Substitutions in an antibody Fv designed against FliT

The target is the flagellar protein FliT from Bacillales: MGHVLDLFQDLINECTSVQEEIHKLNSLESDLKTKKLVLQSAANLSSNQSDIEYFHSEIQKVYIEQQRVTKEKAQQQMRYRDLVRRVNVIETVAKQFEQKE

The starting Fv, with heavy (HC) and light (LC) chains each numbered sequentially, is: VH: EVQLQQSGAELVKPGASVKISCKASGYISEDDAFNWVKQSRGKSLEWIGYIITEDGKANYNQRFKGKATLTVDKSSSTAYIQLNSLTSEDSAVYYCARSLGPIASILDYWGQGTSVTVSS VL: DIVMTQTTSSLSASLGDRVTISCRASQDISSRLNWYQQKPDGTVKLLLYYASSLHSGVPSRFSGSGSGTDYSLTISNLEPEDIATYYCQQFNSNPLTFGGGTKLEIK

The two are predicted to dock like this:
Amino acid sequence: MGHVLDLFQDLINECTSVQEEIHKLNSLESDLKTKKLVLQSAANLSSNQSDIEYFHSEIQKVYIEQQRVTKEKAQQQMRYRDLVRRVNVIETVAKQFEQKE
Amino acid sequence: EVQLQQSGAELVKPGASVKISCKASGYISEDDAFNWVKQSRGKSLEWIGYIITEDGKANYNQRFKGKATLTVDKSSSTAYIQLNSLTSEDSAVYYCARSLGPIASILDYWGQGTSVTVSS
Amino acid sequence: DIVMTQTTSSLSASLGDRVTISCRASQDISSRLNWYQQKPDGTVKLLLYYASSLHSGVPSRFSGSGSGTDYSLTISNLEPEDIATYYCQQFNSNPLTFGGGTKLEIK
């Protein structure tokens, strides 16, 4: 029983940690969206070819980072879902052992 | 950090219906459950039921079957409770609370509560 | 339904005191018991889950114990922010049920 409770607590703590990481990724995703809009506006308002090229280069960097953040968020969401499933499985198994005793 | 924001206080007439919302900020998995809890003035807490975000399947305390209807909108991470055929006995504060699915019913994050007053 | 009984409805204590709040279930709940704090403004927070596990961010002066049908919440070194009503809740079987609450006042 003590070992089961330790595992249960560890899984719940890990759920909390992953959820916080997803929150950080959501914030970063929002920041990148804003940055892209600002750079697009700057490129559109520029008449200097060198500045236009600079802004488009920065937009490309933001696009690459957006792809990275999207992939990482999906991985963390999958991990969270697995942790929640494992919490419920462990409780189900614990009840079964208690009934046999 | 998960925060649950509920809609504002309701003053309604007997026989009417009311719908209370509970919006989650932060990440809520489709496997998480939104629970609803009633607290009548100066009294203990009564569990109404839960709804699973993924499939919208609800489980009700038998005492609230026919009184409460639970729904959820996955895209906005918002759960709802509709209370029908209101009487003065339905006057209470209604809380939503999150749990990690239907079996380990640990209510780890709570909304601020929504006061419903049924005036005769 | 599992009936949860908190026989003490109101409790007075001084700052710095240790208090123990009791909760009894009408049947064995195998430590499937949570403790909640409700502040006077209505704010509800989880303190402990599974009888004795401390929820994230909760001060270590809160502790839980018990098994079977008899459980307790202990608050050591009372602080002014501990003015609240404390509820136990079982999750051994549906419907989930709560105790009647124990209101803690600081004298």

All structures and outcomes here come from comparing computed predictions, and none is measured.

Problem 1. HC G26 grazes target H23, HC A104 meets target F8 and N88, and LC S31 has no steady partner. Would HC G26D + HC A104V + LC S31Y be predicted to lose grip?

Solution. No, its predicted grip tightens, and all three substitutions are kept. HC D26 hydrogen-bonds to target H23 and N26, and LC Y31 rests against target M1 and L5. HC V104 keeps its backbone bond to target N88 and trades F8 for V87 and E91. Larger side chains probably fill unused space, though none can be credited alone.

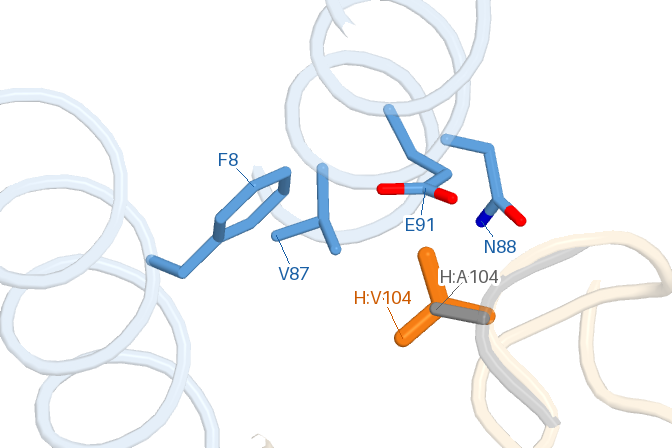
HC A104V near target F8, V87, N88 and E91, with the old side chain gray, the new orange and the target blue. Throughout, dashed lines are the polar contacts of just the one model drawn; the text goes by what most predictions agree on, which may be fewer bonds.

Problem 2. HC R98, in CDR-H3, hydrogen-bonds to target Q19 and Y80. How does predicted binding shift, if at all, with HC R98H?

Solution. It shifts far downward, and the model finds no reliable placement. Histidine is probably too short to bridge both partners.

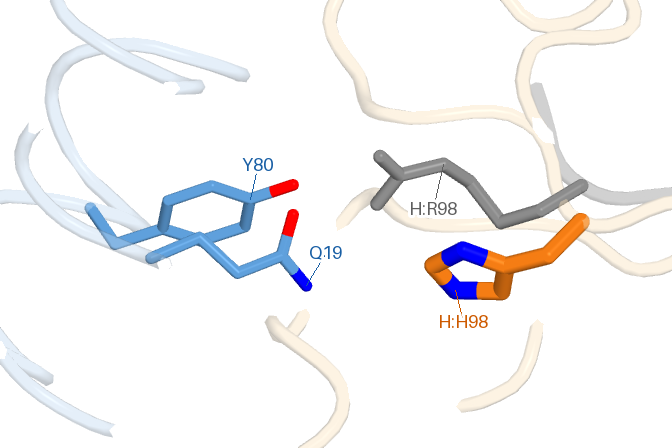
HC R98H on the earlier pose, beside target Q19 and Y80.

Problem 3. HC D31 forms a salt bridge with target R85, HC L100 lies against target I12 and V84, and HC V104 against target V87, N88 and E91. Is HC D31S + HC L100F + HC V104P a weaker or stronger predicted partner?

Solution. Much weaker, the prediction suggests, with no trustworthy pose. Proline lacks a backbone NH and may break the backbone bond to target N88, but crowding by phenylalanine or the lost charge could also matter.

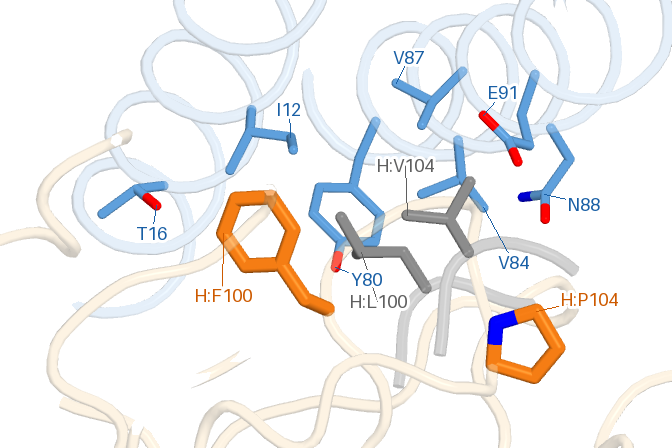
HC L100F + HC V104P on the earlier pose, near target I12, V84, V87 and N88.

Problem 4. LC S93, in CDR-L3, brushes target K95. Is LC S93G modelled to bind more tightly or more loosely than the best design so far?

Solution. Neither; predicted binding is similar, and serine stays. Glycine makes no lasting contact, so that touch probably contributes little.

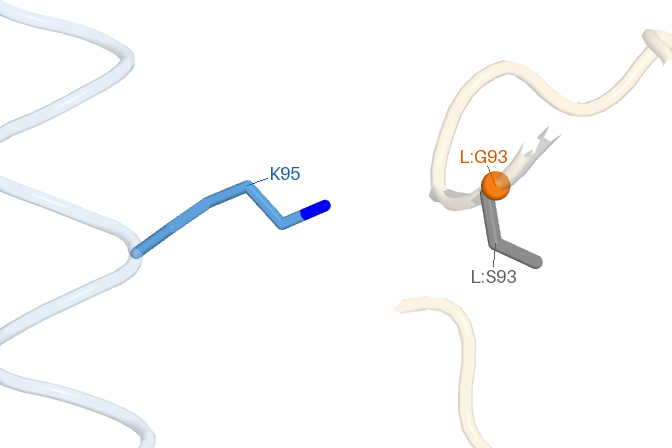
LC S93G beside target K95.

Problem 5. HC G101, in CDR-H3, only skims target V84 and N88. Is HC G101S expected to enhance or reduce affinity?

Solution. It is expected to enhance it, and is carried forward. Serine hydrogen-bonds to target N88. This apparently outweighs losing the backbone bonds to that residue from HC L100 and HC I103, along with the HC D31 salt bridge.

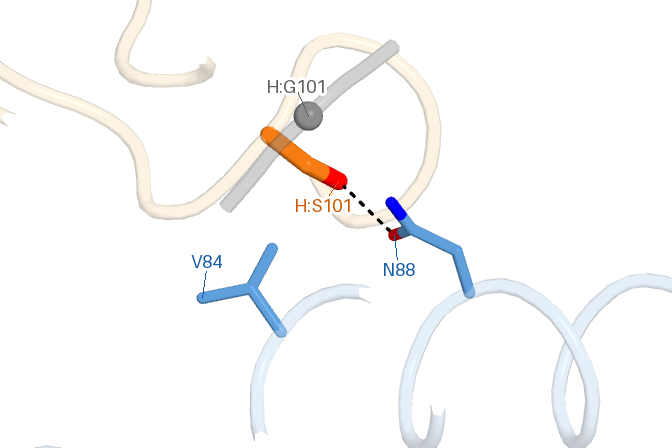
HC G101S beside target V84 and N88.

Problem 6. The backbone of LC N92, in CDR-L3, hydrogen-bonds to target K95. Would LC N92D make a stronger or weaker predicted binder?

Solution. Neither; the prediction is comparable, and asparagine stays. Aspartate keeps the bond and adds a salt bridge to target K95, perhaps gaining only what it costs to strip water from the charges.

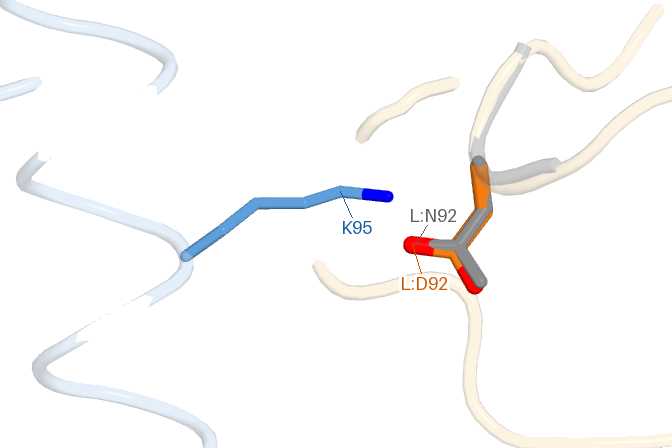
LC N92D beside target K95.

Problem 7. In CDR-L1, LC S30 grazes target E98, LC Y31 covers target M1 and L5, and LC R32 forms salt bridges with target E91 and E98. Would LC S30K + LC Y31F + LC R32Y be predicted to lose grip?

Solution. Yes, its predicted grip loosens greatly, leaving no dependable pose. Removing arginine's charge from between two glutamates is a plausible cause, though the trial does not isolate it.

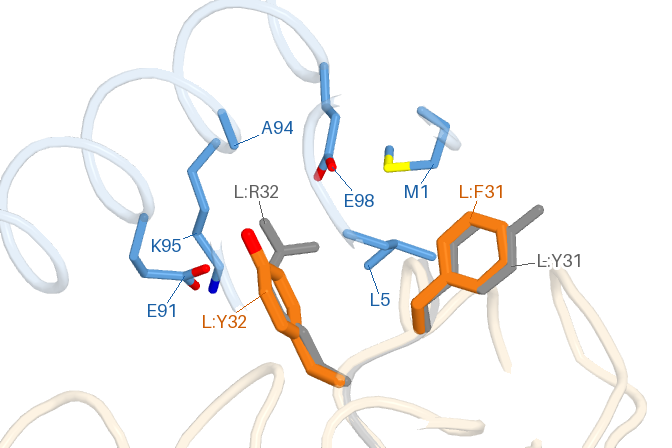
LC Y31F + LC R32Y on the earlier pose, near target M1, L5, E91 and E98.

Problem 8. Framework residue LC Y49 touches target I12 and hydrogen-bonds to N13, while LC S53, in CDR-L2, rests on target Q9. How does predicted binding shift, if at all, with LC Y49N + LC S53N?

Solution. It shifts upward, and both are kept. LC N49 makes only light contact, while LC N53 hydrogen-bonds to target N13 and the Q9 backbone. HC L100 and HC I106 gain contact with target I12, although HC Y27 and HC D32 lose target Y80. Together, a removed ring and an added amide may let the loops settle closer.

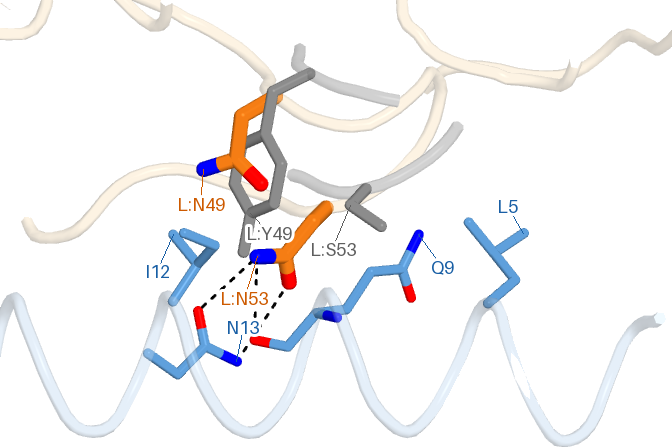
LC Y49N + LC S53N near target Q9, I12 and N13.

Problem 9. HC I103, in CDR-H3, lies against target N88 and E91, and LC N53 bonds to target Q9 and N13. Is HC I103P + LC N53S a weaker or stronger predicted partner?

Solution. Far weaker, it appears from the model, which cannot place it reliably. Proline may distort the loop, and serine may fall short of asparagine's partners.

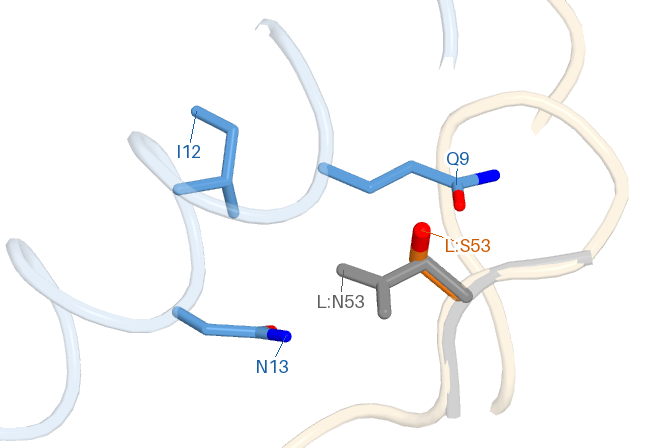
LC N53S on the earlier pose, near target Q9, I12 and N13.

Problem 10. LC Y50, in CDR-L2, nestles against target L5, F8, Q9 and I12 and hydrogen-bonds to E91. Is LC Y50F modelled to bind more tightly or more loosely than the best design so far?

Solution. Much more loosely in the prediction, with no settled pose. Only the hydroxyl is removed, which suggests that its bond to target E91 is important.

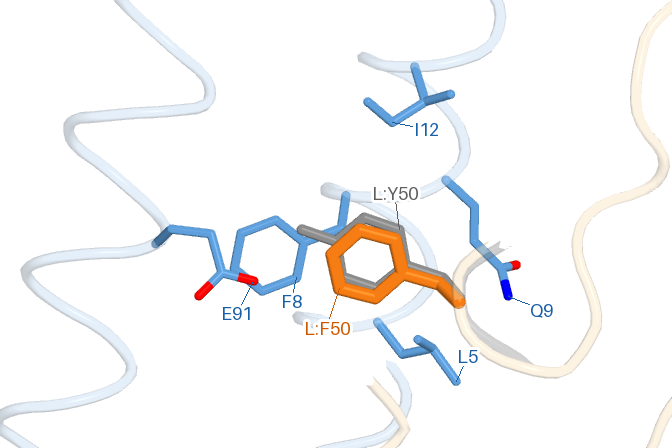
LC Y50F on the earlier pose, among target L5, F8, Q9, I12 and E91.

Problem 11. LC N53 bonds to target Q9 and N13, and the LC N92 backbone to target K95. Is LC N53S + LC N92D expected to enhance or reduce affinity?

Solution. It is expected to reduce it. LC S53 loses both hydrogen bonds, while LC D92 pairs with target K95 but sits near the like-charged E98. Since LC N92D alone made little difference earlier, serine is the likelier cause, though repulsion may contribute.

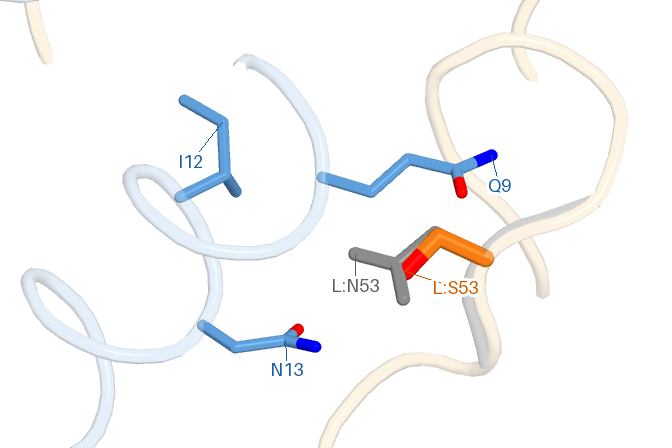
LC N53S near target Q9, I12 and N13.

Problem 12. HC R98 bonds to target Q19 and Y80, LC R32 pairs with target E91 and E98, and LC S52 bonds to target Q9. Would HC R98F + LC R32H + LC S52N make a stronger or weaker predicted binder?

Solution. A far weaker one by prediction, with its placement uncertain. Neither ring is likely to match arginine's reach and charge, but the three effects cannot be separated.

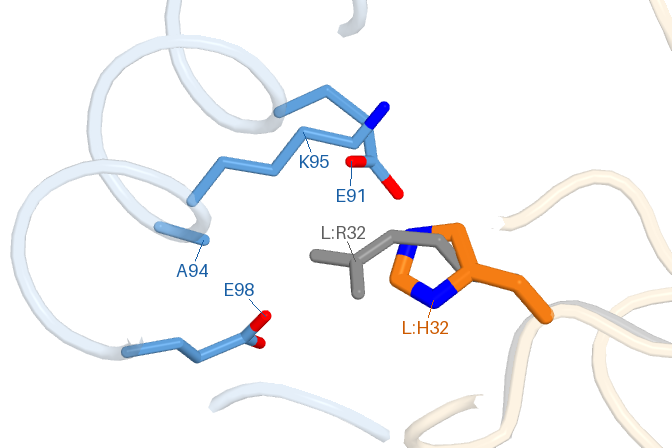
LC R32H on the earlier pose, near target E91, K95 and E98.

Problem 13. HC R98 links target Q19 and Y80, and LC Y50 links the target's F8 patch to E91. Would HC R98Y + LC Y50M be predicted to lose grip?

Solution. Yes, its predicted grip loosens sharply, and no convincing pose emerges. Both positions were sensitive alone, so losing either set of hydrogen bonds might suffice.

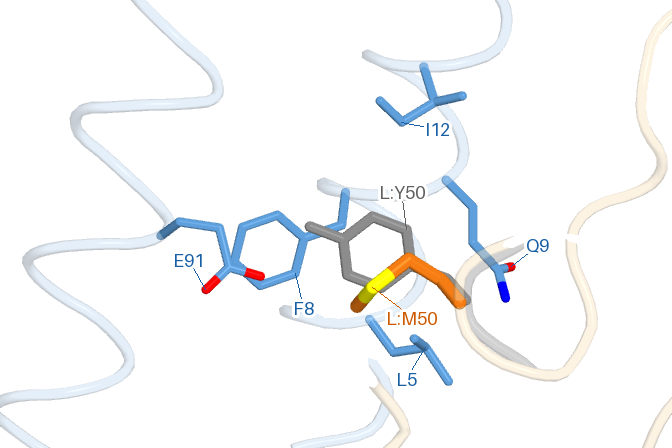
LC Y50M on the earlier pose, among target L5, F8, I12 and E91.

Problem 14. LC Y31 touches target L5, LC S52 bonds to target Q9, and LC F91, in CDR-L3, skims target E91 and K95. How does predicted binding shift, if at all, with LC Y31N + LC S52A + LC F91W?

Solution. It shifts downward. LC W91 presses against target E91, but LC N31 and LC A52 disengage, and CDR-H3 loses target I12. These losses probably outweigh the added packing.

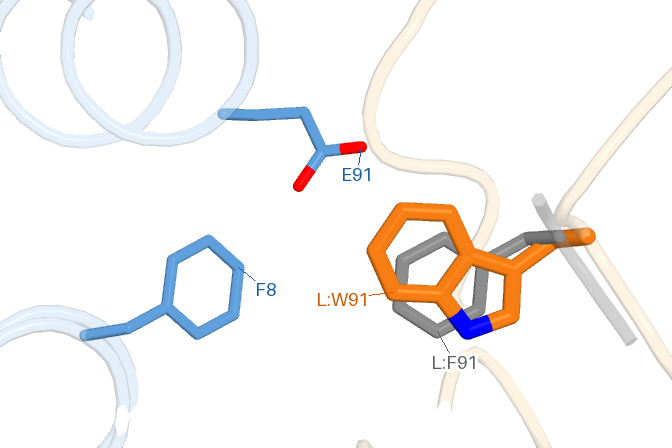
LC F91W near target F8 and E91.

Problem 15. HC R98 hydrogen-bonds to target Q19 and Y80, and HC S101 to target N88. Is HC R98M + HC S101R a weaker or stronger predicted partner?

Solution. Much weaker, the model indicates, with no credible pose. Methionine's side chain cannot donate hydrogen bonds, and the new arginine may crowd target N88; either could be responsible.

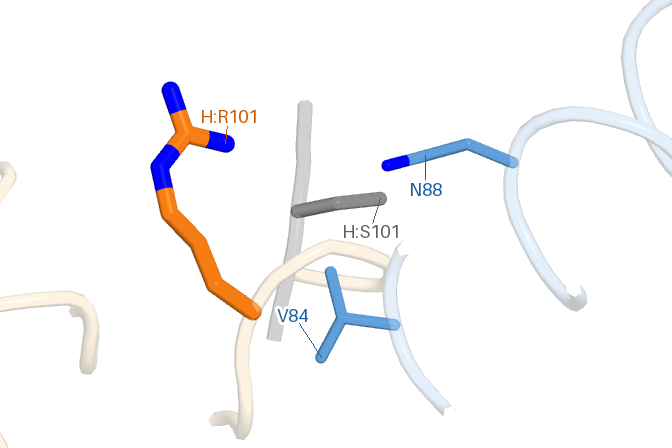
HC S101R beside target V84 and N88.

The best design overall comes from trial 8 and is predicted to bind far better than the start. It carries HC G26D + HC G101S + HC A104V + LC S31Y + LC Y49N + LC S53N: VH: EVQLQQSGAELVKPGASVKISCKASDYISEDDAFNWVKQSRGKSLEWIGYIITEDGKANYNQRFKGKATLTVDKSSSTAYIQLNSLTSEDSAVYYCARSLSPIVSILDYWGQGTSVTVSS VL: DIVMTQTTSSLSASLGDRVTISCRASQDISYRLNWYQQKPDGTVKLLLNYASNLHSGVPSRFSGSGSGTDYSLTISNLEPEDIATYYCQQFNSNPLTFGGGTKLEIK

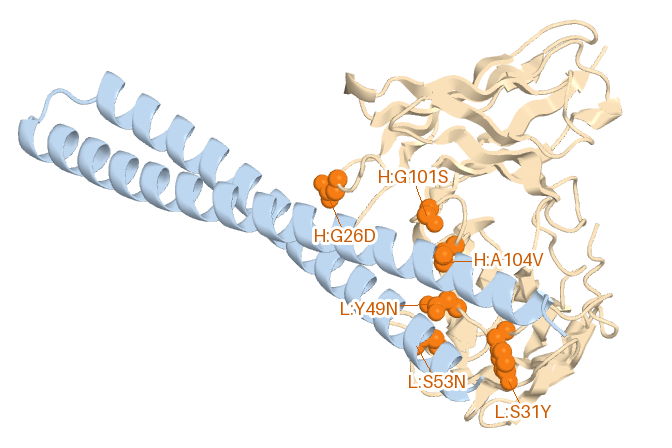
The final complex, with the target pale blue, the binder pale orange and the changed side chains as orange spheres.

The predictions favor polar side chains that bridge target residues: HC R98 for target Q19 and Y80, LC Y50 for the target's F8 patch and E91, and a small hydrogen-bonding HC S101 at target N88 alongside them. Evidence from combined substitutions also supports a positive LC R32 between target E91 and E98, an amide at LC N53 for target Q9 and N13, and HC D26 beside target H23.

They also favor hydrophobic packing, with aliphatic HC L100, I103, V104 and I106 around target I12, V84, V87 and E91, and aromatic LC Y31 on target L5. They disfavor replacing HC R98 or removing the LC Y50 hydroxyl and, less certainly, putting proline in CDR-H3, replacing LC R32 or shortening LC N53. An extra salt bridge to target K95 brings no predicted gain.